A helical minibinder against a fungal kinase domain protein

The binder covers a largely hydrophobic surface of a fungal-type protein kinase domain-containing protein from Rhodofomes roseus, where helices present aromatic and aliphatic side chains between more polar loops. The starting binder has 64 residues in two helices joined by a loop. All structures and effects described here are computed, and none has been confirmed by experiment.

Target sequence: MALDLLRQGKPPANLYRHDLESFLYLLAYVCAVWDPENKRFDRMHAWERETLIEIWANKHGFLMKREVYDEVFKHAHPSLKHLAEYESESSWISTLVGVFSLIEAHATTIMALQSVQSGSRRSPQAAAALEARIKKNEADRESEISYEMFMDILGASPDV

Starting binder sequence: DDEDIIEEFADFFQKIRKEFFIKLIIALEKFDDDDDPDEVIKELRKRFKDAIKRYIRFKKRFKQ

Computed backbone of the complex, before any changes:
Amino acid sequence: MALDLLRQGKPPANLYRHDLESFLYLLAYVCAVWDPENKRFDRMHAWERETLIEIWANKHGFLMKREVYDEVFKHAHPSLKHLAEYESESSWISTLVGVFSLIEAHATTIMALQSVQSGSRRSPQAAAALEARIKKNEADRESEISYEMFMDILGASPDV
Amino acid sequence: DDEDIIEEFADFFQKIRKEFFIKLIIALEKFDDDDDPDEVIKELRKRFKDAIKRYIRFKKRFKQ
Repeated sequence: MALDLLRQGKPPANLYRHDLESFLYLLAYVCAVWDPENKRFDRMHAWERETLIEIWANKHGFLMKREVYDEVFKHAHPSLKHLAEYESESSWISTLVGVFSLIEAHATTIMALQSVQSGSRRSPQAAAALEARIKKNEADRESEISYEMFMDILGASPDV
Repeated sequence: DDEDIIEEFADFFQKIRKEFFIKLIIALEKFDDDDDPDEVIKELRKRFKDAIKRYIRFKKRFKQ
């Protein structure tokens, strides 16, 4: 399930972002565990899958911490490893992680600004500026990823 | 009821993800270590493109 849905409260109205995040985790999983030399996703690698599922349960670490990211892909097969190379412009996974980490950063900023907003009394001008920052972060969060953008990162032509 | 719609939506997504994952595993098991990496990547791209498109079309029918 998408990271945003794990927070308390009702799911956001825009579900495309959450589903695209889920597809990122499936892509990362395949790149991390595919093993053509040892009969691919067979039972001999089940423990690696369970470990990666536990890492995915801590998705914030995967999106925000280089150490967690590198651990996920340390045994990736050479044929797919470049798709996960950290900070490579040709890496599908690193690029998508960068997008979804920005989405998470916007969520964190919104929560912090909302906490400030519920605090002490302030001038109407200061209150309006704070509300404008919240709305800008909300708009940026919703515009960071789309179906077309996800497909562009994968190098896929949209319906040609 | 919004809660019933959300639960039905989650069940559908889980079903699509399971079907997609199984088909992806089968497709990737046909590749060997000496196959051209670009062909493996092309298969991944195709499978993910098709799965995401199918999901988006289904989601539009539920009018978010």

Each design modifies the best design so far and is compared with it. Substitutions always refer to the binder.

The first design combines F13N, F31L and A51V and is predicted to destabilize the complex greatly, leaving no reliable binding mode. F13, in the first helix, originally rests against target D19, S22 and F23, A51 meets target F23, and loop residue F31 is peripheral. Replacing a buried ring with a small amide is a plausible cause, though not an isolated one.

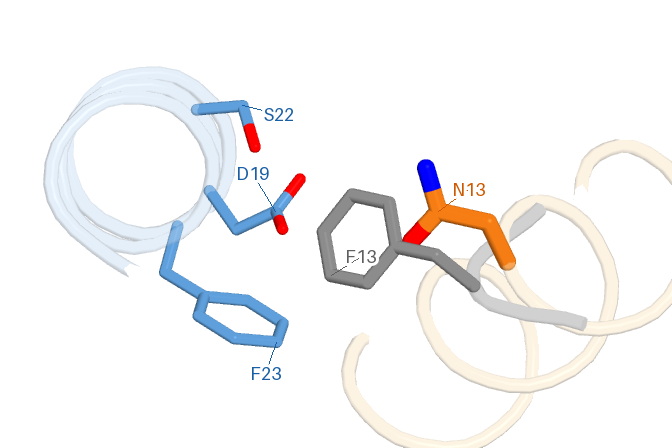
F13N beside target D19, S22 and F23, with the old side chain gray, the new one orange and target residues blue. Only one of the repeated predictions is pictured each time, with dashes for its possible hydrogen bonds; the discussion ignores those that don't recur across predictions.

Together, F21L, I25M, I41E and L44A sharply diminish predicted binding, and the binder's placement becomes uncertain. The original residues cover target Y29, F41, L80, H82, L83 and W92. Both an acid beside this mostly nonpolar surface and the shortening of L44 could be costly.

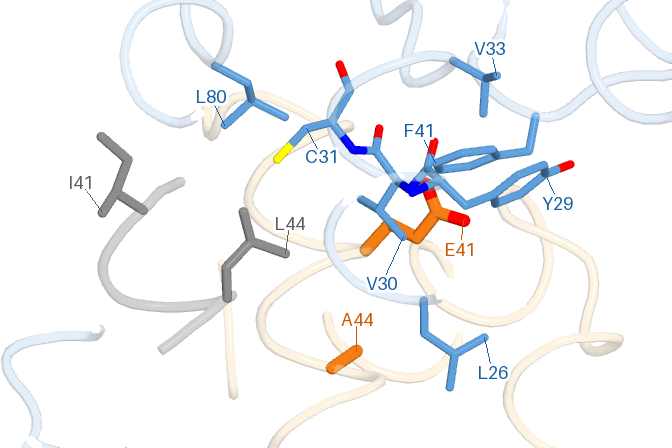
I41E and L44A, overlaid on the earlier pose, near target L26, V30 and L80.

I41R alone is predicted to destabilize the complex. Like isoleucine, this second-helix arginine lies against target L83 and W92, and it adds hydrogen bonds to target H82 and the S90 backbone. However, binder R17, L28 and V40 lose packing contacts, which may outweigh gains at F21 and L44.

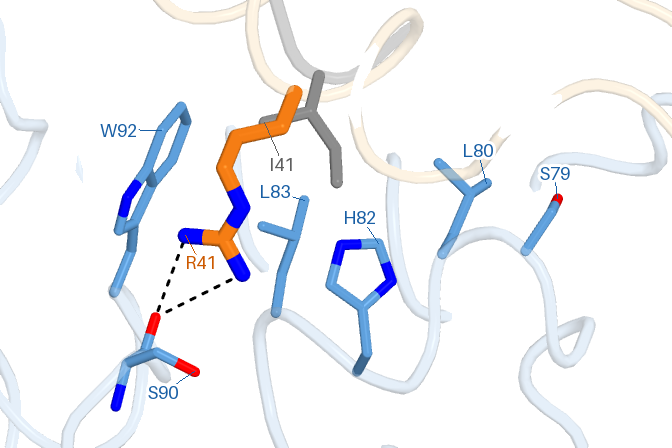
I41R among target H82, L83, S90 and W92.

With R17L, predicted binding falls steeply and no dependable pose emerges. In the starting design, R17 hydrogen bonds to target S22 and leans on target L26. Leucine can supply only the nonpolar part, which seems insufficient in this setting.

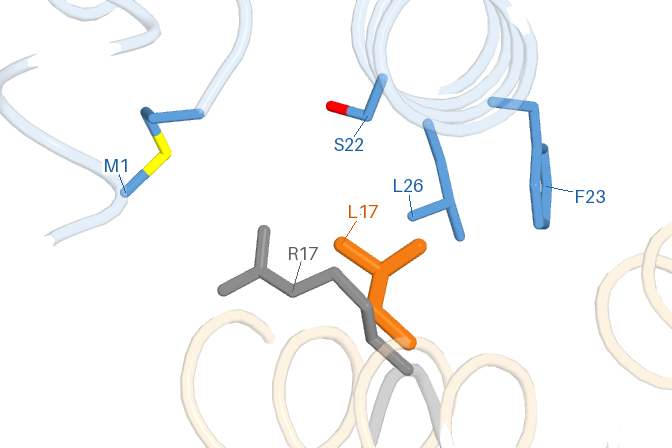
R17L near target S22, F23 and L26.

L28F is predicted to stabilize the complex, and this becomes the best design so far. Near the end of the first helix, leucine touches target W34 and F41, whereas phenylalanine keeps only W34. The binder shifts, bringing its F20 and F21 onto target V30 while losing the hydrogen bond from R17 to target S22. The benefit may come from this repositioning.

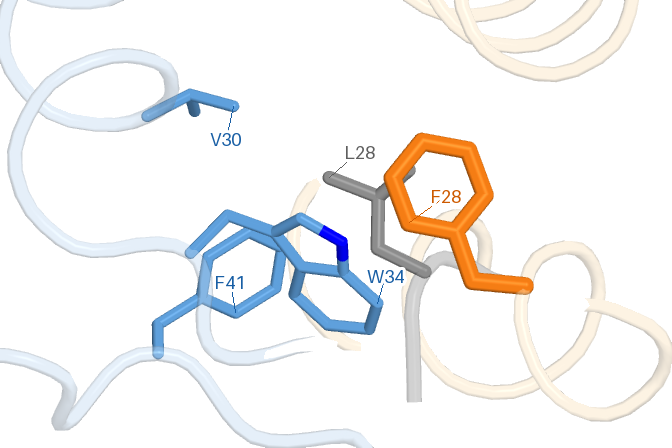
L28F with target V30, W34 and F41.

Y55N greatly diminishes predicted binding, with no trustworthy placement. Y55, in the second helix, hydrogen bonds to target D19 and covers target F23. Asparagine is also polar, but probably too short to do both jobs.

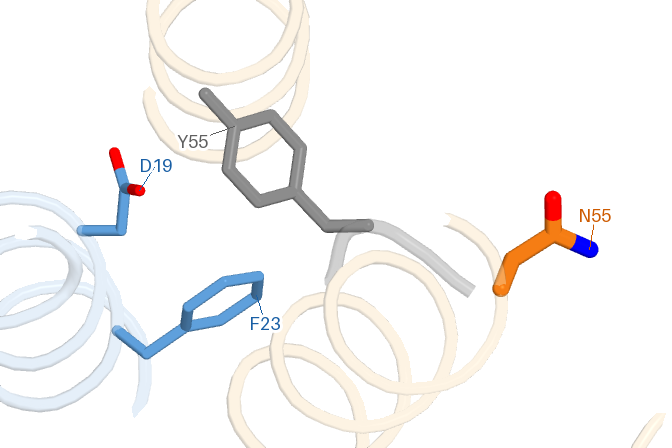
Y55N, overlaid on the earlier pose, beside target D19 and F23.

The combination of I16T, R17Y and K60R is predicted to destabilize the complex severely, and its arrangement is unresolved. I16 and K60 only graze the target, while R17 lies on target L26. A rigid ring may fit poorly there, although the other substitutions could contribute.

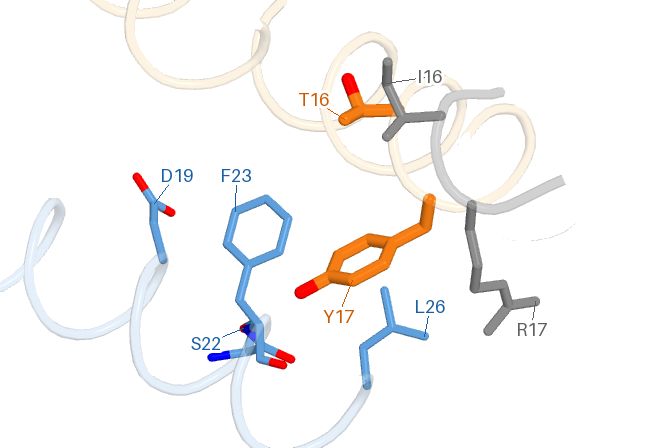
R17Y and I16T near target D19, S22, F23 and L26.

Introducing I52L, K53V and Y55R causes a large drop in predicted binding, without a credible pose. I52 sits among target F23, Y147, F150 and M151, whereas K53 makes little contact. Arginine might pair with target D19, but losing the tyrosine ring or reshaping residue 52 could cost more.

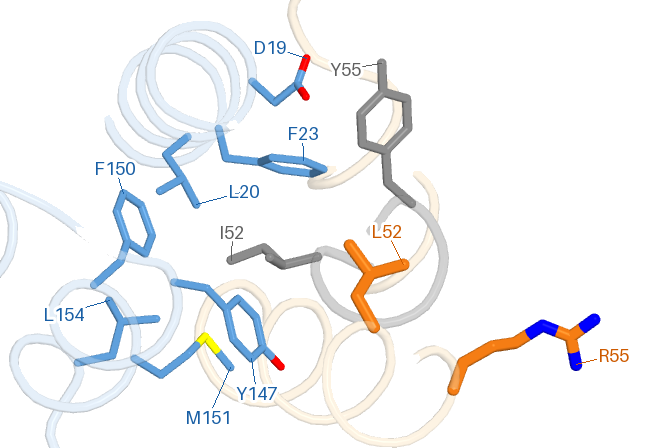
I52L and Y55R, overlaid on the earlier pose, with target D19, F23, Y147 and F150.

R45H is predicted to destabilize the complex strongly, leaving the binding mode in doubt. From the second helix, R45 stretches along target W92 and A156 and hydrogen bonds to the target L154 backbone. Histidine presumably lacks the reach.

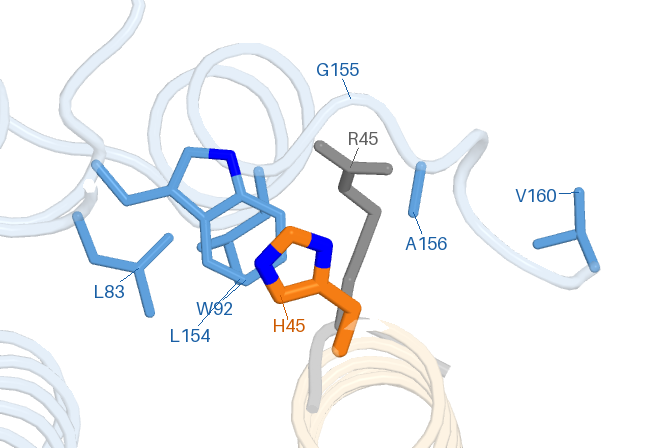
R45H near target W92, L154 and A156.

When F20H, F21Y and I56D are combined, predicted binding declines sharply and no clear pose remains. The phenylalanines share target L26 and V30, and I56 meets target Y16 and Y147. Every substitution adds polarity at a hydrophobic contact, so any could be responsible.

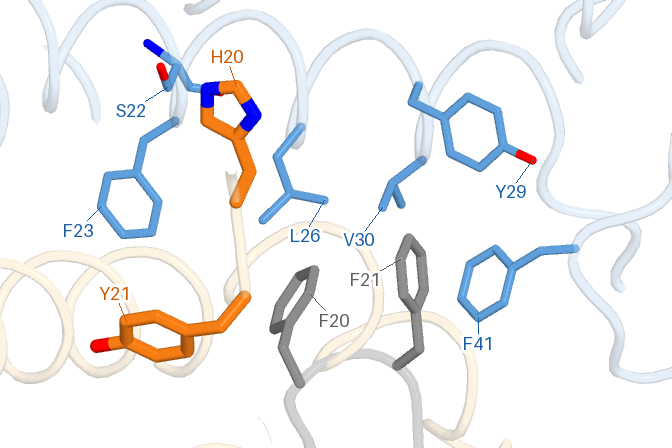
F20H and F21Y, overlaid on the earlier pose, near target L26, Y29, V30 and F41.

I52D by itself is predicted to destabilize the complex greatly, and the binder cannot be placed reliably. A carboxylate in the pocket of target F23, Y147, F150 and M151 would probably shed its water without finding a compensating charge.

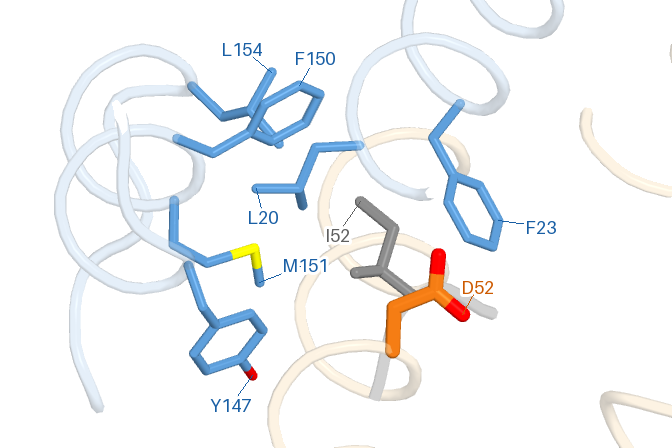
I52D, overlaid on the earlier pose, among target F23, Y147, F150 and M151.

The design with R17L, F20L and K59Y is predicted to boost binding and becomes the best design so far, retaining F28. As the pose shifts, residue 17 moves from target L26 to F23, and residue 20 exchanges target V30 for F23 while keeping L26. Y59 stays on target Y16 but gives up the lysine's salt bridge to target D19. Closer nonpolar packing around target F23, which binder I16 joins, may explain the gain.

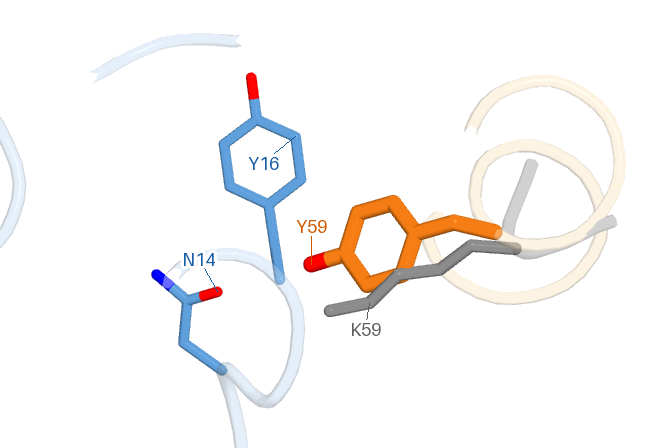
K59Y beside target N14 and Y16, with the old binder overlaid on the new pose.

L24F markedly diminishes predicted binding. The first-helix leucine only brushes target V30 and F41, whereas phenylalanine presses against V30. That contact does not explain the large loss, although crowding is possible.

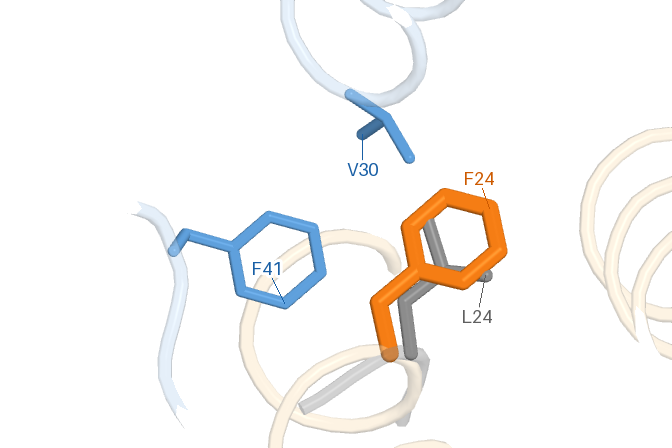
L24F near target V30 and F41.

The reversion L20F is predicted to destabilize the complex severely, with no well-defined pose. L20 fits against target F23 and L26, and restoring the ring recreates the L17 and F20 pairing that fared badly earlier. Leucine at 17 therefore seems to need the smaller neighbor at 20.

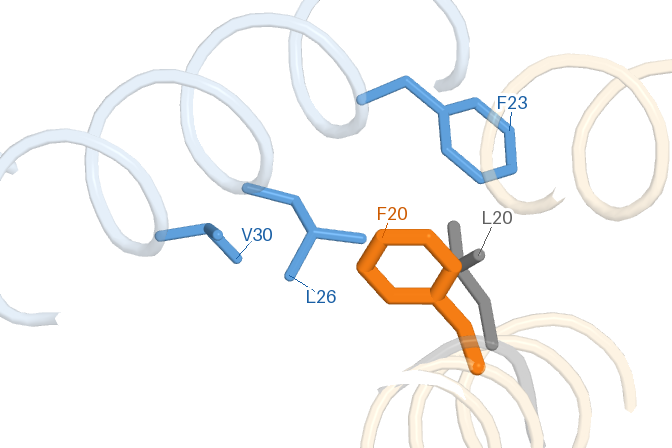
L20F with target F23, L26 and V30.

Combining F28L, P37V, I41R and K49S is predicted to stabilize the complex, and all are carried forward in the best design so far. L28 keeps target W34, and V37, at the start of the second helix, adds target H82 to proline's contact with S79. R41 lies along target L83 and W92 and hydrogen bonds to the target S90 backbone, while S49 keeps target M151 but loses A156. Since I41R alone was unfavorable in the starting design, its effect may depend on context, or the other substitutions may offset it.

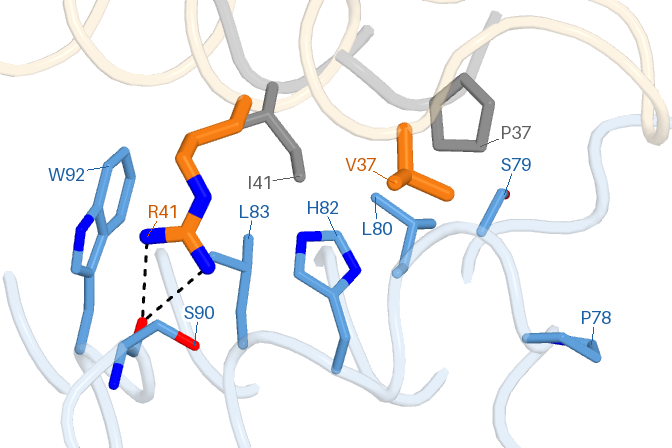
I41R and P37V near target S79, H82, L83, S90 and W92.

I56W leaves predicted binding essentially unchanged and is not kept. Tryptophan retains the contact with target Y147 and adds target Y16, suggesting that this edge of the site has room for bulk but does not reward it.

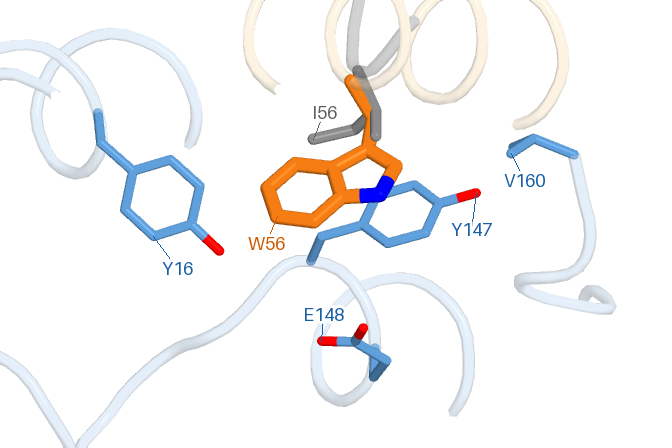
I56W with target Y16 and Y147.

With L24F, F48L and I56W, the predicted stability of the complex is about the same, and the substitutions are not adopted. F24 extends from target L26 to L27 and V30, L48 keeps target F23 and L27 but trades L26 for L154, and W56 again reaches target Y16. Shrinking residue 48 may make room for the ring at 24, although the background also differs from the earlier L24F design.

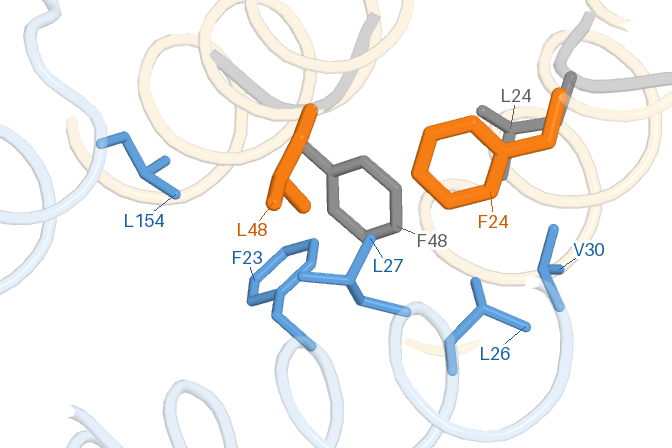
F48L and L24F among target F23, L26, L27, V30 and L154.

I52V, Y55N and I56W together are predicted to diminish binding greatly, and the pose is indeterminate. I56W alone was neutral, so the likelier causes are the loss of Y55 from target D19 and F23, already damaging by itself, and a smaller residue in the pocket at 52.

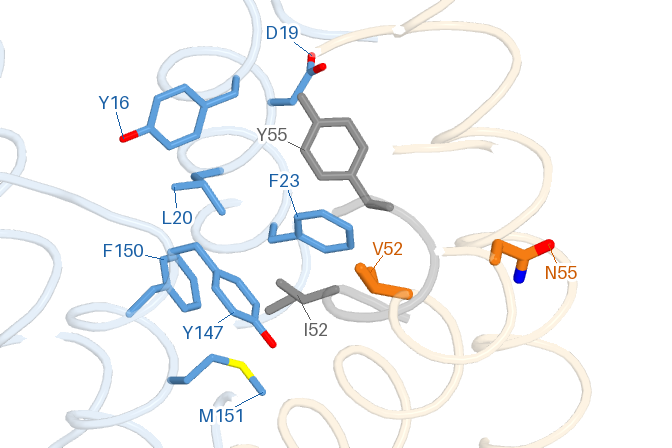
I52V and Y55N, overlaid on the earlier pose, near target D19, F23, Y147 and F150.

The best design overall comes from the F28L, P37V, I41R and K49S step and differs from the start by R17L, F20L, P37V, I41R, K49S and K59Y. Its interface is modelled with confidence, and its predicted binding is far better than the starting design's.

Final binder sequence: DDEDIIEEFADFFQKILKELFIKLIIALEKFDDDDDVDEVRKELRKRFSDAIKRYIRFYKRFKQ

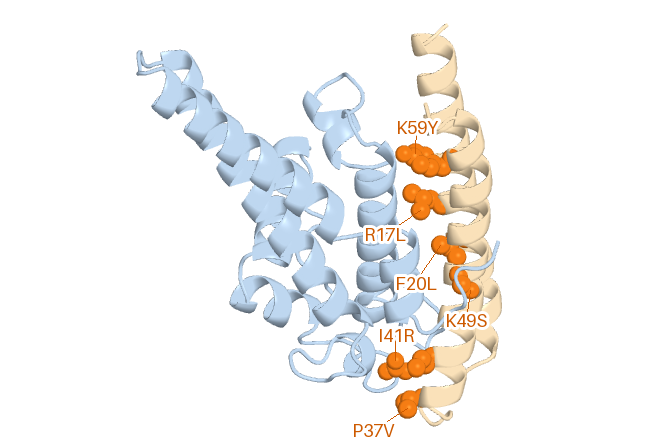
The final complex, with the target pale blue, the binder pale orange and side chains differing from the start as orange spheres.

The predictions favor a binder that surrounds target F23 and L26 with well-fitted hydrophobic side chains: F13, the paired L17 and L20, F21, F48 and I52. They also favor two residues that combine packing with a hydrogen bond, Y55 at target D19 and R45 at the target L154 backbone. Single substitutions give the clearest support for L20, R45, I52 and Y55, while positions 28, 41 and 56 accept more than one side chain in a suitable context. The changes to avoid are an acid at 52, shorter polar residues at 45 or 55, phenylalanine at 20 beside L17, and added bulk at 24 on its own.